Researcher: The antibody Fv covers a charged loop, the helices flanking it and part of a nearby helix on its target, a death domain-containing protein.

The target sequence is: MIRRIDWTQLINDILNSDRDISIRFIARKVGINKSSIVRLRTCESEPKYCTGEALIKLWRRKTNQPKANPPTLMRR

The starting Fv is: VH: QVQLQESGAELMKPGASVKLSCKTSGYIFTKYSIEWLKQRPGHGLEWVGEIDLKDGTIKYNEKFKGRATFTADTSSNMAYMQLSSLTTEDSAIYYCARLEKSEKRRITYWGQGTSVTVSS VL: DIVMTQSPSSLSVSAGEKVTLSCKSSQSLFHSKYKMNRLAWYQQKPGQAPKLLIYGASNRQSGVPDRFTGSGSGTDFTLTISSVQAEDLAVYYCQNDLRVPITFGAGTKLELK

Modelled complex:
Amino acid sequence: MIRRIDWTQLINDILNSDRDISIRFIARKVGINKSSIVRLRTCESEPKYCTGEALIKLWRRKTNQPKANPPTLMRR
Amino acid sequence: QVQLQESGAELMKPGASVKLSCKTSGYIFTKYSIEWLKQRPGHGLEWVGEIDLKDGTIKYNEKFKGRATFTADTSSNMAYMQLSSLTTEDSAIYYCARLEKSEKRRITYWGQGTSVTVSS
Amino acid sequence: DIVMTQSPSSLSVSAGEKVTLSCKSSQSLFHSKYKMNRLAWYQQKPGQAPKLLIYGASNRQSGVPDRFTGSGSGTDFTLTISSVQAEDLAVYYCQNDLRVPITFGAGTKLELK
Repeated sequence: MIRRIDWTQLINDILNSDRDISIRFIARKVGINKSSIVRLRTCESEPKYCTGEALIKLWRRKTNQPKANPPTLMRR
Repeated sequence: QVQLQESGAELMKPGASVKLSCKTSGYIFTKYSIEWLKQRPGHGLEWVGEIDLKDGTIKYNEKFKGRATFTADTSSNMAYMQLSSLTTEDSAIYYCARLEKSEKRRITYWGQGTSVTVSS
Repeated sequence: DIVMTQSPSSLSVSAGEKVTLSCKSSQSLFHSKYKMNRLAWYQQKPGQAPKLLIYGASNRQSGVPDRFTGSGSGTDFTLTISSVQAEDLAVYYCQNDLRVPITFGAGTKLELK
């Protein structure tokens, strides 16, 4: 069974880690446009591999969890 | 002079949706964020969320679990909060307020509040 | 979520007295980048919206009288009113301004004897 990353929760965790963090900040840090971050946040798309890795790296840094596995969508 | 004028009192039934408005004036609407807050009698303040009108970032308090939706109309300087699936626990005064987007993060200007009453 | 705990829940004082209100957070409110404790204090009079008194734990907002002083750091904060005036009778809230969700204490009600 493959656990899919919960990109909505991951992006929300980044946004919630600091009141000052915005969609623009995330987009700039991972090198994609704002609309792509919005689509990931609403589960309308999934990221390319390099973008996904950059998001996970940012998530680990902003949540101060350097060794944590990213949040996943739960299935039976 | 900065002003936030909120819509009038609402009487609602459980299960309904309500849309509250916040008309702003006296500043450049798109340079700030709008905060939404809830206050029940005898309880403190609860943060519902915020909409950043400069870059479009929206943050919600997870306590409202997708029931709150923020929108804005920049042509009329109006911010809106829609709250769906109302219960009696949503009976409260709801404020809109302006957040100064600086490293100091100040909520200095508040609307007068909108009373929402949910009863069967 | 950062839990904000205020004490006392209410306080009765005479005009001219010094009062100290306590606010404790479940996590440090210090923002390492901005070197600032992200804590605010609000005053709310009956029938009115809250009014910002203190931001950054210790900075008075413009128009707030000098008798209001914010202090503290990390997890422990205080609001001091050096000589209470009749117009200071209100509920006072502290606020986490660091992380989402933004959270408030339950408030301290200041009453006149």

What holds them together?

Modeller: All structures and binding outcomes here come from computation, and none from measurement. H: and L: mark the binder's heavy and light chains, target residues have no prefix, and numbering runs sequentially along each chain.

Arg19 forms salt bridges with H:Glu35, H:Glu50 and L:Asp97, while H:Leu99 and L:Ile102 lie against it. Asp20 pairs with H:Arg105 and L:Arg38. CDR-H2 runs alongside Ser22 to Arg24 and reaches Arg41.

Researcher: What does L:Ile102Phe do in CDR-L3?

Modeller: It is predicted to be deleterious. Isoleucine rests against Arg19, and a rigid aromatic ring may crowd that spot, but the mutant cannot be placed reliably enough to tell.

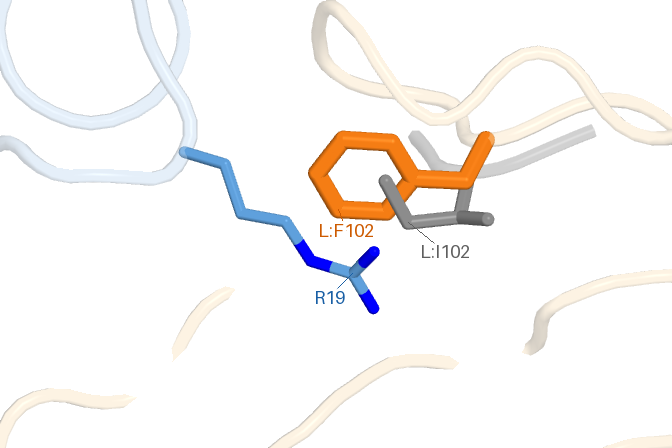
L:Ile102Phe beside Arg19, with the old side chain gray, the new one orange and target residues blue. Each close-up shows one of several predicted models, with close polar atoms joined by dashes; some don't hold up in repeat predictions, and the text doesn't count them.

Researcher: And H:Lys59Tyr, in CDR-H2?

Modeller: It scores below the starting design. Lysine hydrogen-bonds to the backbone of Leu15, Asp18, Arg19 and Ile21. The mutant's binding geometry is uncertain, but a tyrosine hydroxyl probably cannot replace an ammonium group that serves several carbonyls at once.

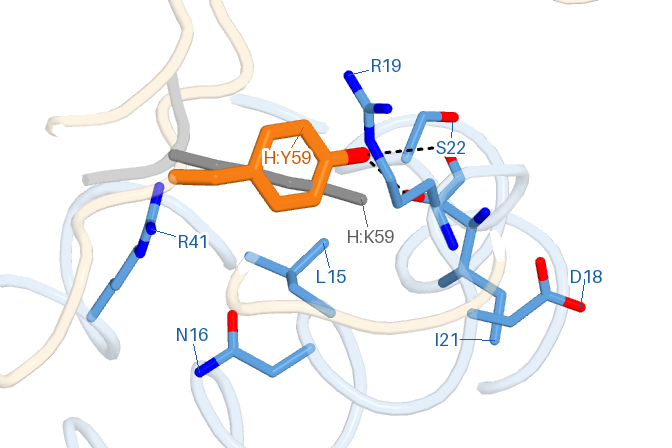
H:Lys59Tyr with target residues including Leu15, Asp18, Arg19 and Ile21.

Researcher: What about H:Lys59Trp with L:Arg99Ser?

Modeller: That is a poorer predicted binder, with no dependable structure for the complex. It removes both the lysine and a CDR-L3 arginine that bonds to the Ser17 backbone, so either loss could matter.

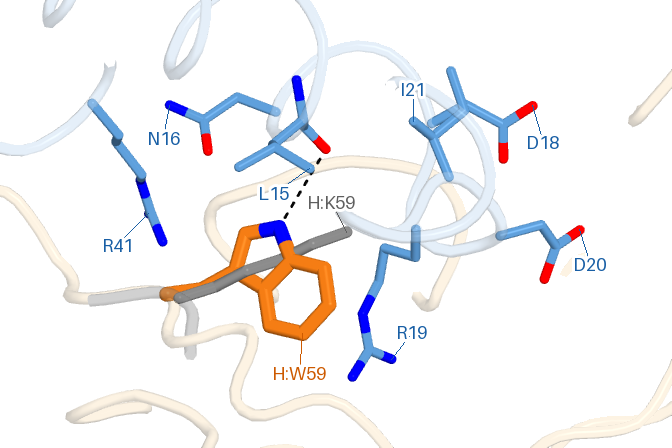
H:Lys59Trp near Leu15 and the loop from Asp18 to Ile21.

Researcher: How does H:Ile58Trp with H:Lys101His fare?

Modeller: The pair scores above the start and becomes the incumbent, the design that further mutations build on. In CDR-H2, isoleucine offers only a backbone hydrogen bond to Arg41. Tryptophan keeps it and spreads its ring over Ile23, Val38, Arg41 and Thr42. Nearby, H:Asp55 trades a hydrogen bond to Ser22 for a salt bridge with target Lys34. Neither residue at H:101 makes lasting target contact, so the added packing is the likelier cause, though it is not isolated.

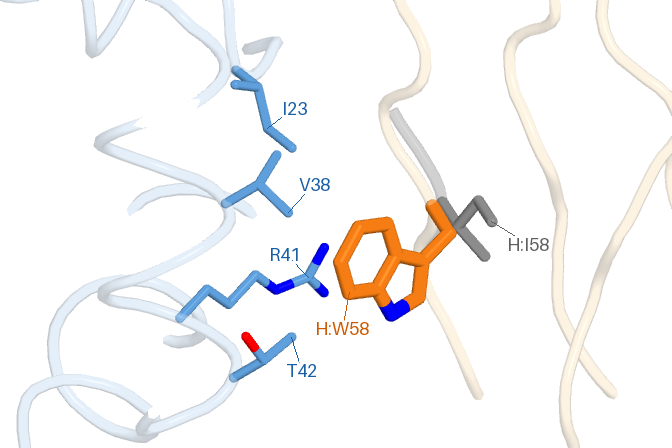
H:Ile58Trp with Ile23, Val38, Arg41 and Thr42.

Researcher: What of H:Glu100Asp, in CDR-H3?

Modeller: It is predicted to be neutral, and the incumbent stays. The side chain shortens but keeps its charge, and neither version steadily engages the target.

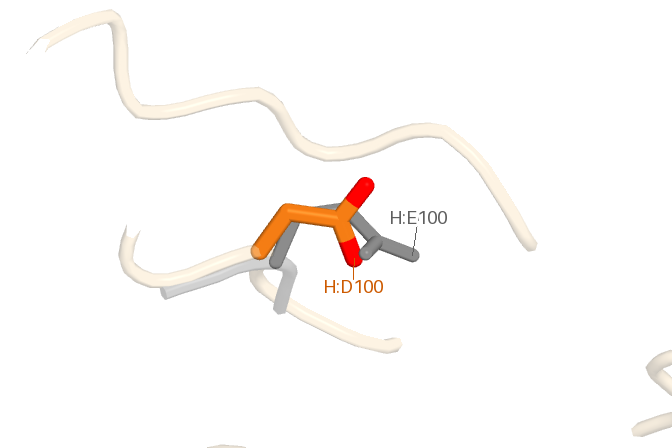
H:Glu100Asp, with no target residue near enough to draw.

Researcher: And H:Thr57His, in CDR-H2?

Modeller: It scores far below the incumbent. Threonine fits against Ser22 and Ile23 and hydrogen-bonds to the Ile23 backbone. Histidine keeps only the Ile23 packing, while neighbouring H:Trp58 loses Ile23 and Val38. The larger ring seems to disturb both positions.

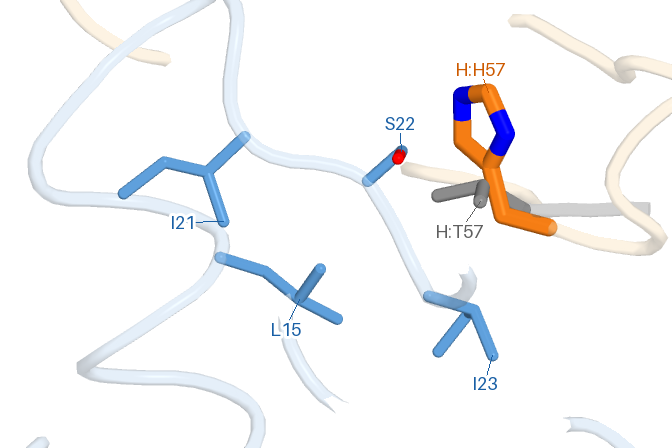
H:Thr57His with Leu15, Ile21, Ser22 and Ile23.

Researcher: What happens with L:Val100Gln plus L:Ile102Lys?

Modeller: Together they are predicted to be deleterious. Glutamine retains valine's contact with Asn16, adds hydrogen bonds to the Leu15 and Asn16 backbone, and touches Arg19. However, lysine gives up isoleucine's contact with Arg19, which loses its bridges to H:Glu35 and H:Glu50 and sits near the positive L:Arg38. H:Asp55 also loses its bridge. An extra positive charge plausibly upsets the acidic pocket, though the mutations' effects cannot be separated.

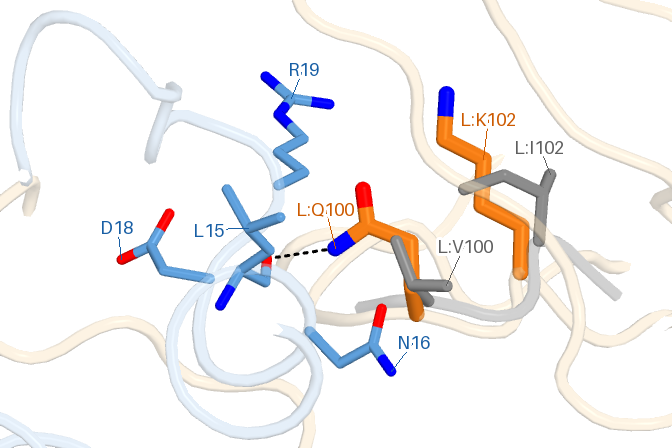
L:Val100Gln and L:Ile102Lys with Leu15, Asn16, Asp18 and Arg19.

Researcher: How about L:Tyr34Lys, in CDR-L1?

Modeller: This is a better predicted binder and the new incumbent. Tyrosine only grazes Asp20, whereas lysine forms a salt bridge with it. That apparently outweighs losing the bond from L:Arg99 to Ser17 and having L:Lys33 near the target's like-charged Lys62.

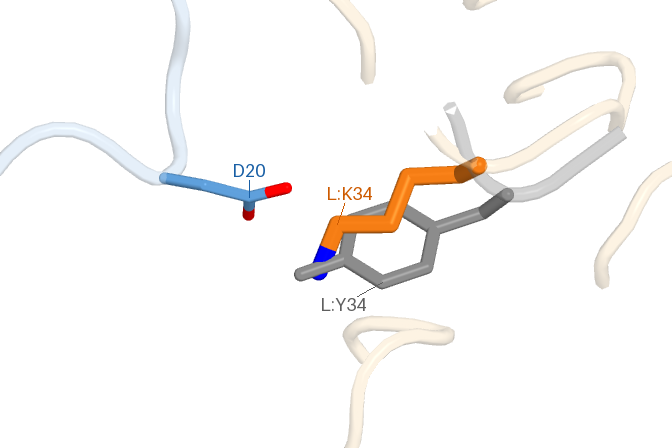
L:Tyr34Lys beside Asp20.

Researcher: And L:His31Tyr, in the same loop?

Modeller: It scores below the incumbent. Histidine hydrogen-bonds to Asp18, and tyrosine bonds to both Asp18 and Asp20. Yet L:Lys34 loses its salt bridge, H:Leu99 leaves Arg19, and the backbone bond between L:Val100 and Asn16 disappears. Tyrosine may displace a charged partner that suits Asp20 better.

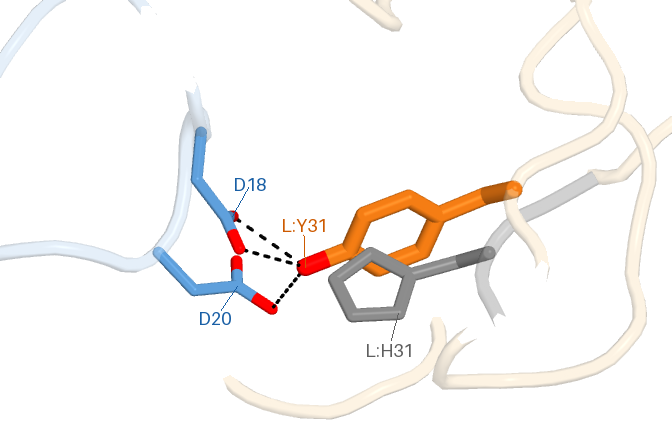
L:His31Tyr with Asp18 and Asp20.

Researcher: What does L:Ile102Trp give?

Modeller: A far poorer predicted binder. Tryptophan touches Arg19 as isoleucine does, but the backbone bond between L:Leu98 and Arg19 goes, and H:Asp55 bonds to Ser22 in place of Ile23 and target Lys34. The bulk probably shifts how the target sits.

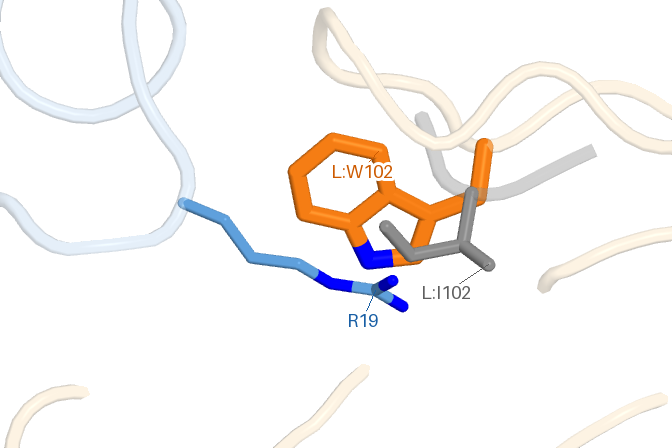
L:Ile102Trp beside Arg19.

Researcher: What about H:Thr30Ser with H:Trp58Ile?

Modeller: The combination is predicted to be deleterious. Restoring isoleucine preserves the backbone bond to Arg41 but sheds the packing against Val38, Arg41 and Thr42. H:Asp55 loses its salt bridge, and H:Lys54 approaches the positive Arg24. H:30, in CDR-H1, has no stable target contact either way, so this again suggests that the tryptophan matters.

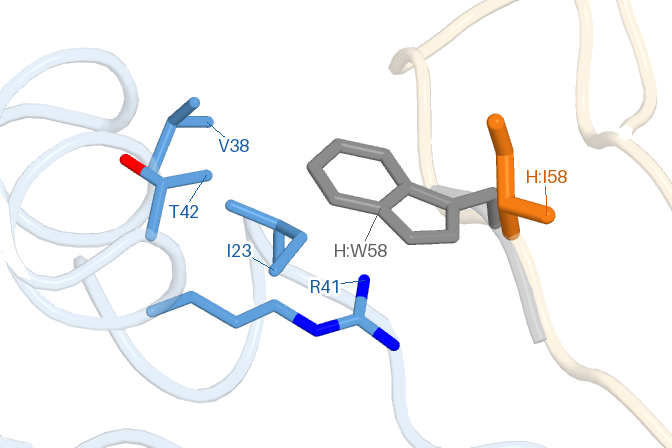
H:Trp58Ile with Ile23, Val38, Arg41 and Thr42.

Researcher: And H:Asp55Pro with L:Ile102Val?

Modeller: That mutant scores far below the incumbent. Aspartate bonds to the Ile23 and Arg24 backbone and pairs with target Lys34, while proline, lacking a polar side chain, merely brushes that lysine. H:Thr57 loses its hydrogen bond, H:Trp58 loses Val38, and H:Leu99 loses Arg19. Valine still meets Arg19, so proline looks more responsible, although both may contribute.

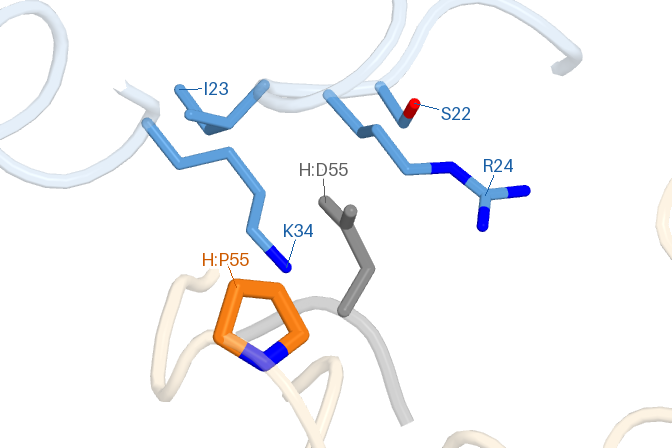
H:Asp55Pro with target residues Ser22, Ile23, Arg24 and Lys34.

Researcher: How does H:Ile107Thr do, in CDR-H3?

Modeller: It is predicted to be beneficial and is carried forward. Isoleucine scarcely reaches Arg19 and threonine makes no persistent contact, so the contacts do not explain the gain.

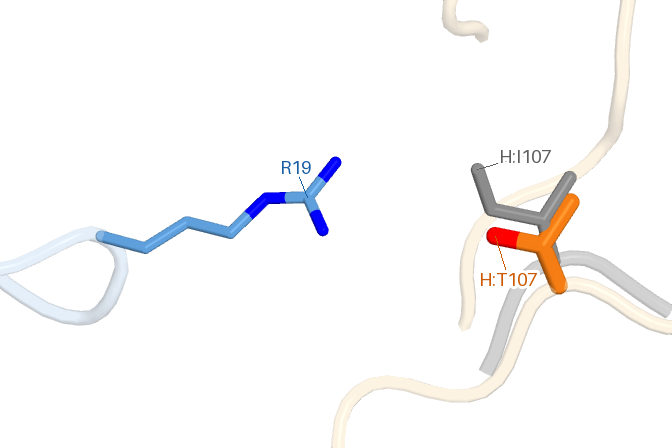
H:Ile107Thr near Arg19.

Researcher: What about H:Thr57Trp?

Modeller: It is a poorer predicted binder. Tryptophan still lies against Ser22 and Ile23 but lacks threonine's hydrogen bond, and H:Trp58 loses its packing with Arg41 and Thr42. As with histidine, a ring here appears to unsettle its neighbour.

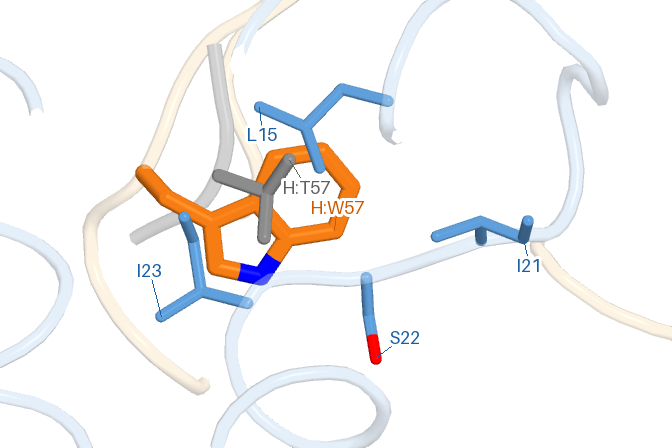
H:Thr57Trp with Leu15, Ile21, Ser22 and Ile23.

Researcher: And L:Val100Ile with L:Ile102Val?

Modeller: The pair scores below the incumbent. The positions keep their respective contacts with Asn16 and Arg19. H:Arg105 gains a bond to the Arg19 backbone while L:Arg99 slips off Ser17, changes that offer no clear explanation.

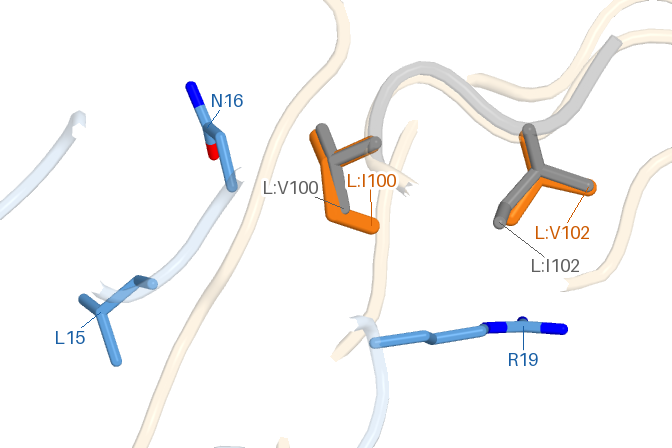
L:Val100Ile and L:Ile102Val with Leu15, Asn16 and Arg19.

Researcher: Which design comes out best overall?

Modeller: The one carrying H:Ile58Trp, H:Lys101His, H:Ile107Thr and L:Tyr34Lys. It is a far better predicted binder than the start, with a confidently modelled interface.

Its sequence is: VH: QVQLQESGAELMKPGASVKLSCKTSGYIFTKYSIEWLKQRPGHGLEWVGEIDLKDGTWKYNEKFKGRATFTADTSSNMAYMQLSSLTTEDSAIYYCARLEHSEKRRTTYWGQGTSVTVSS VL: DIVMTQSPSSLSVSAGEKVTLSCKSSQSLFHSKKKMNRLAWYQQKPGQAPKLLIYGASNRQSGVPDRFTGSGSGTDFTLTISSVQAEDLAVYYCQNDLRVPITFGAGTKLELK

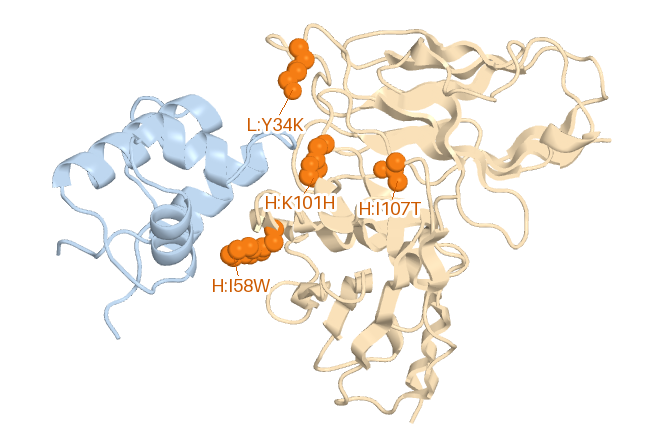
The whole final complex, with the target pale blue, the binder pale orange and side chains that differ from the start as orange spheres.

Researcher: So what does this target want from a binder?

Modeller: The predictions favor complementing its loop's charges. Arg19 takes acids at H:35, H:50 and L:97, with aliphatic packing from H:Leu99 and L:Ile102. Asp20 takes positive side chains at H:105, L:34 and L:38, and Asp18 a hydrogen bond from L:His31. The exposed target backbone suits the polar groups of H:Asp55, H:Thr57 and H:Lys59, while the helix bearing Val38, Arg41 and Thr42 appears to suit a broad aromatic at H:58.

They disfavor rings at H:57, H:59 and L:102, and tyrosine at L:31. Proline at H:55 and lysine or valine at L:102 also look unfavorable, though only paired mutations support that. Above all, they favor adding contacts that leave the salt bridges around Arg19 and Asp20 intact.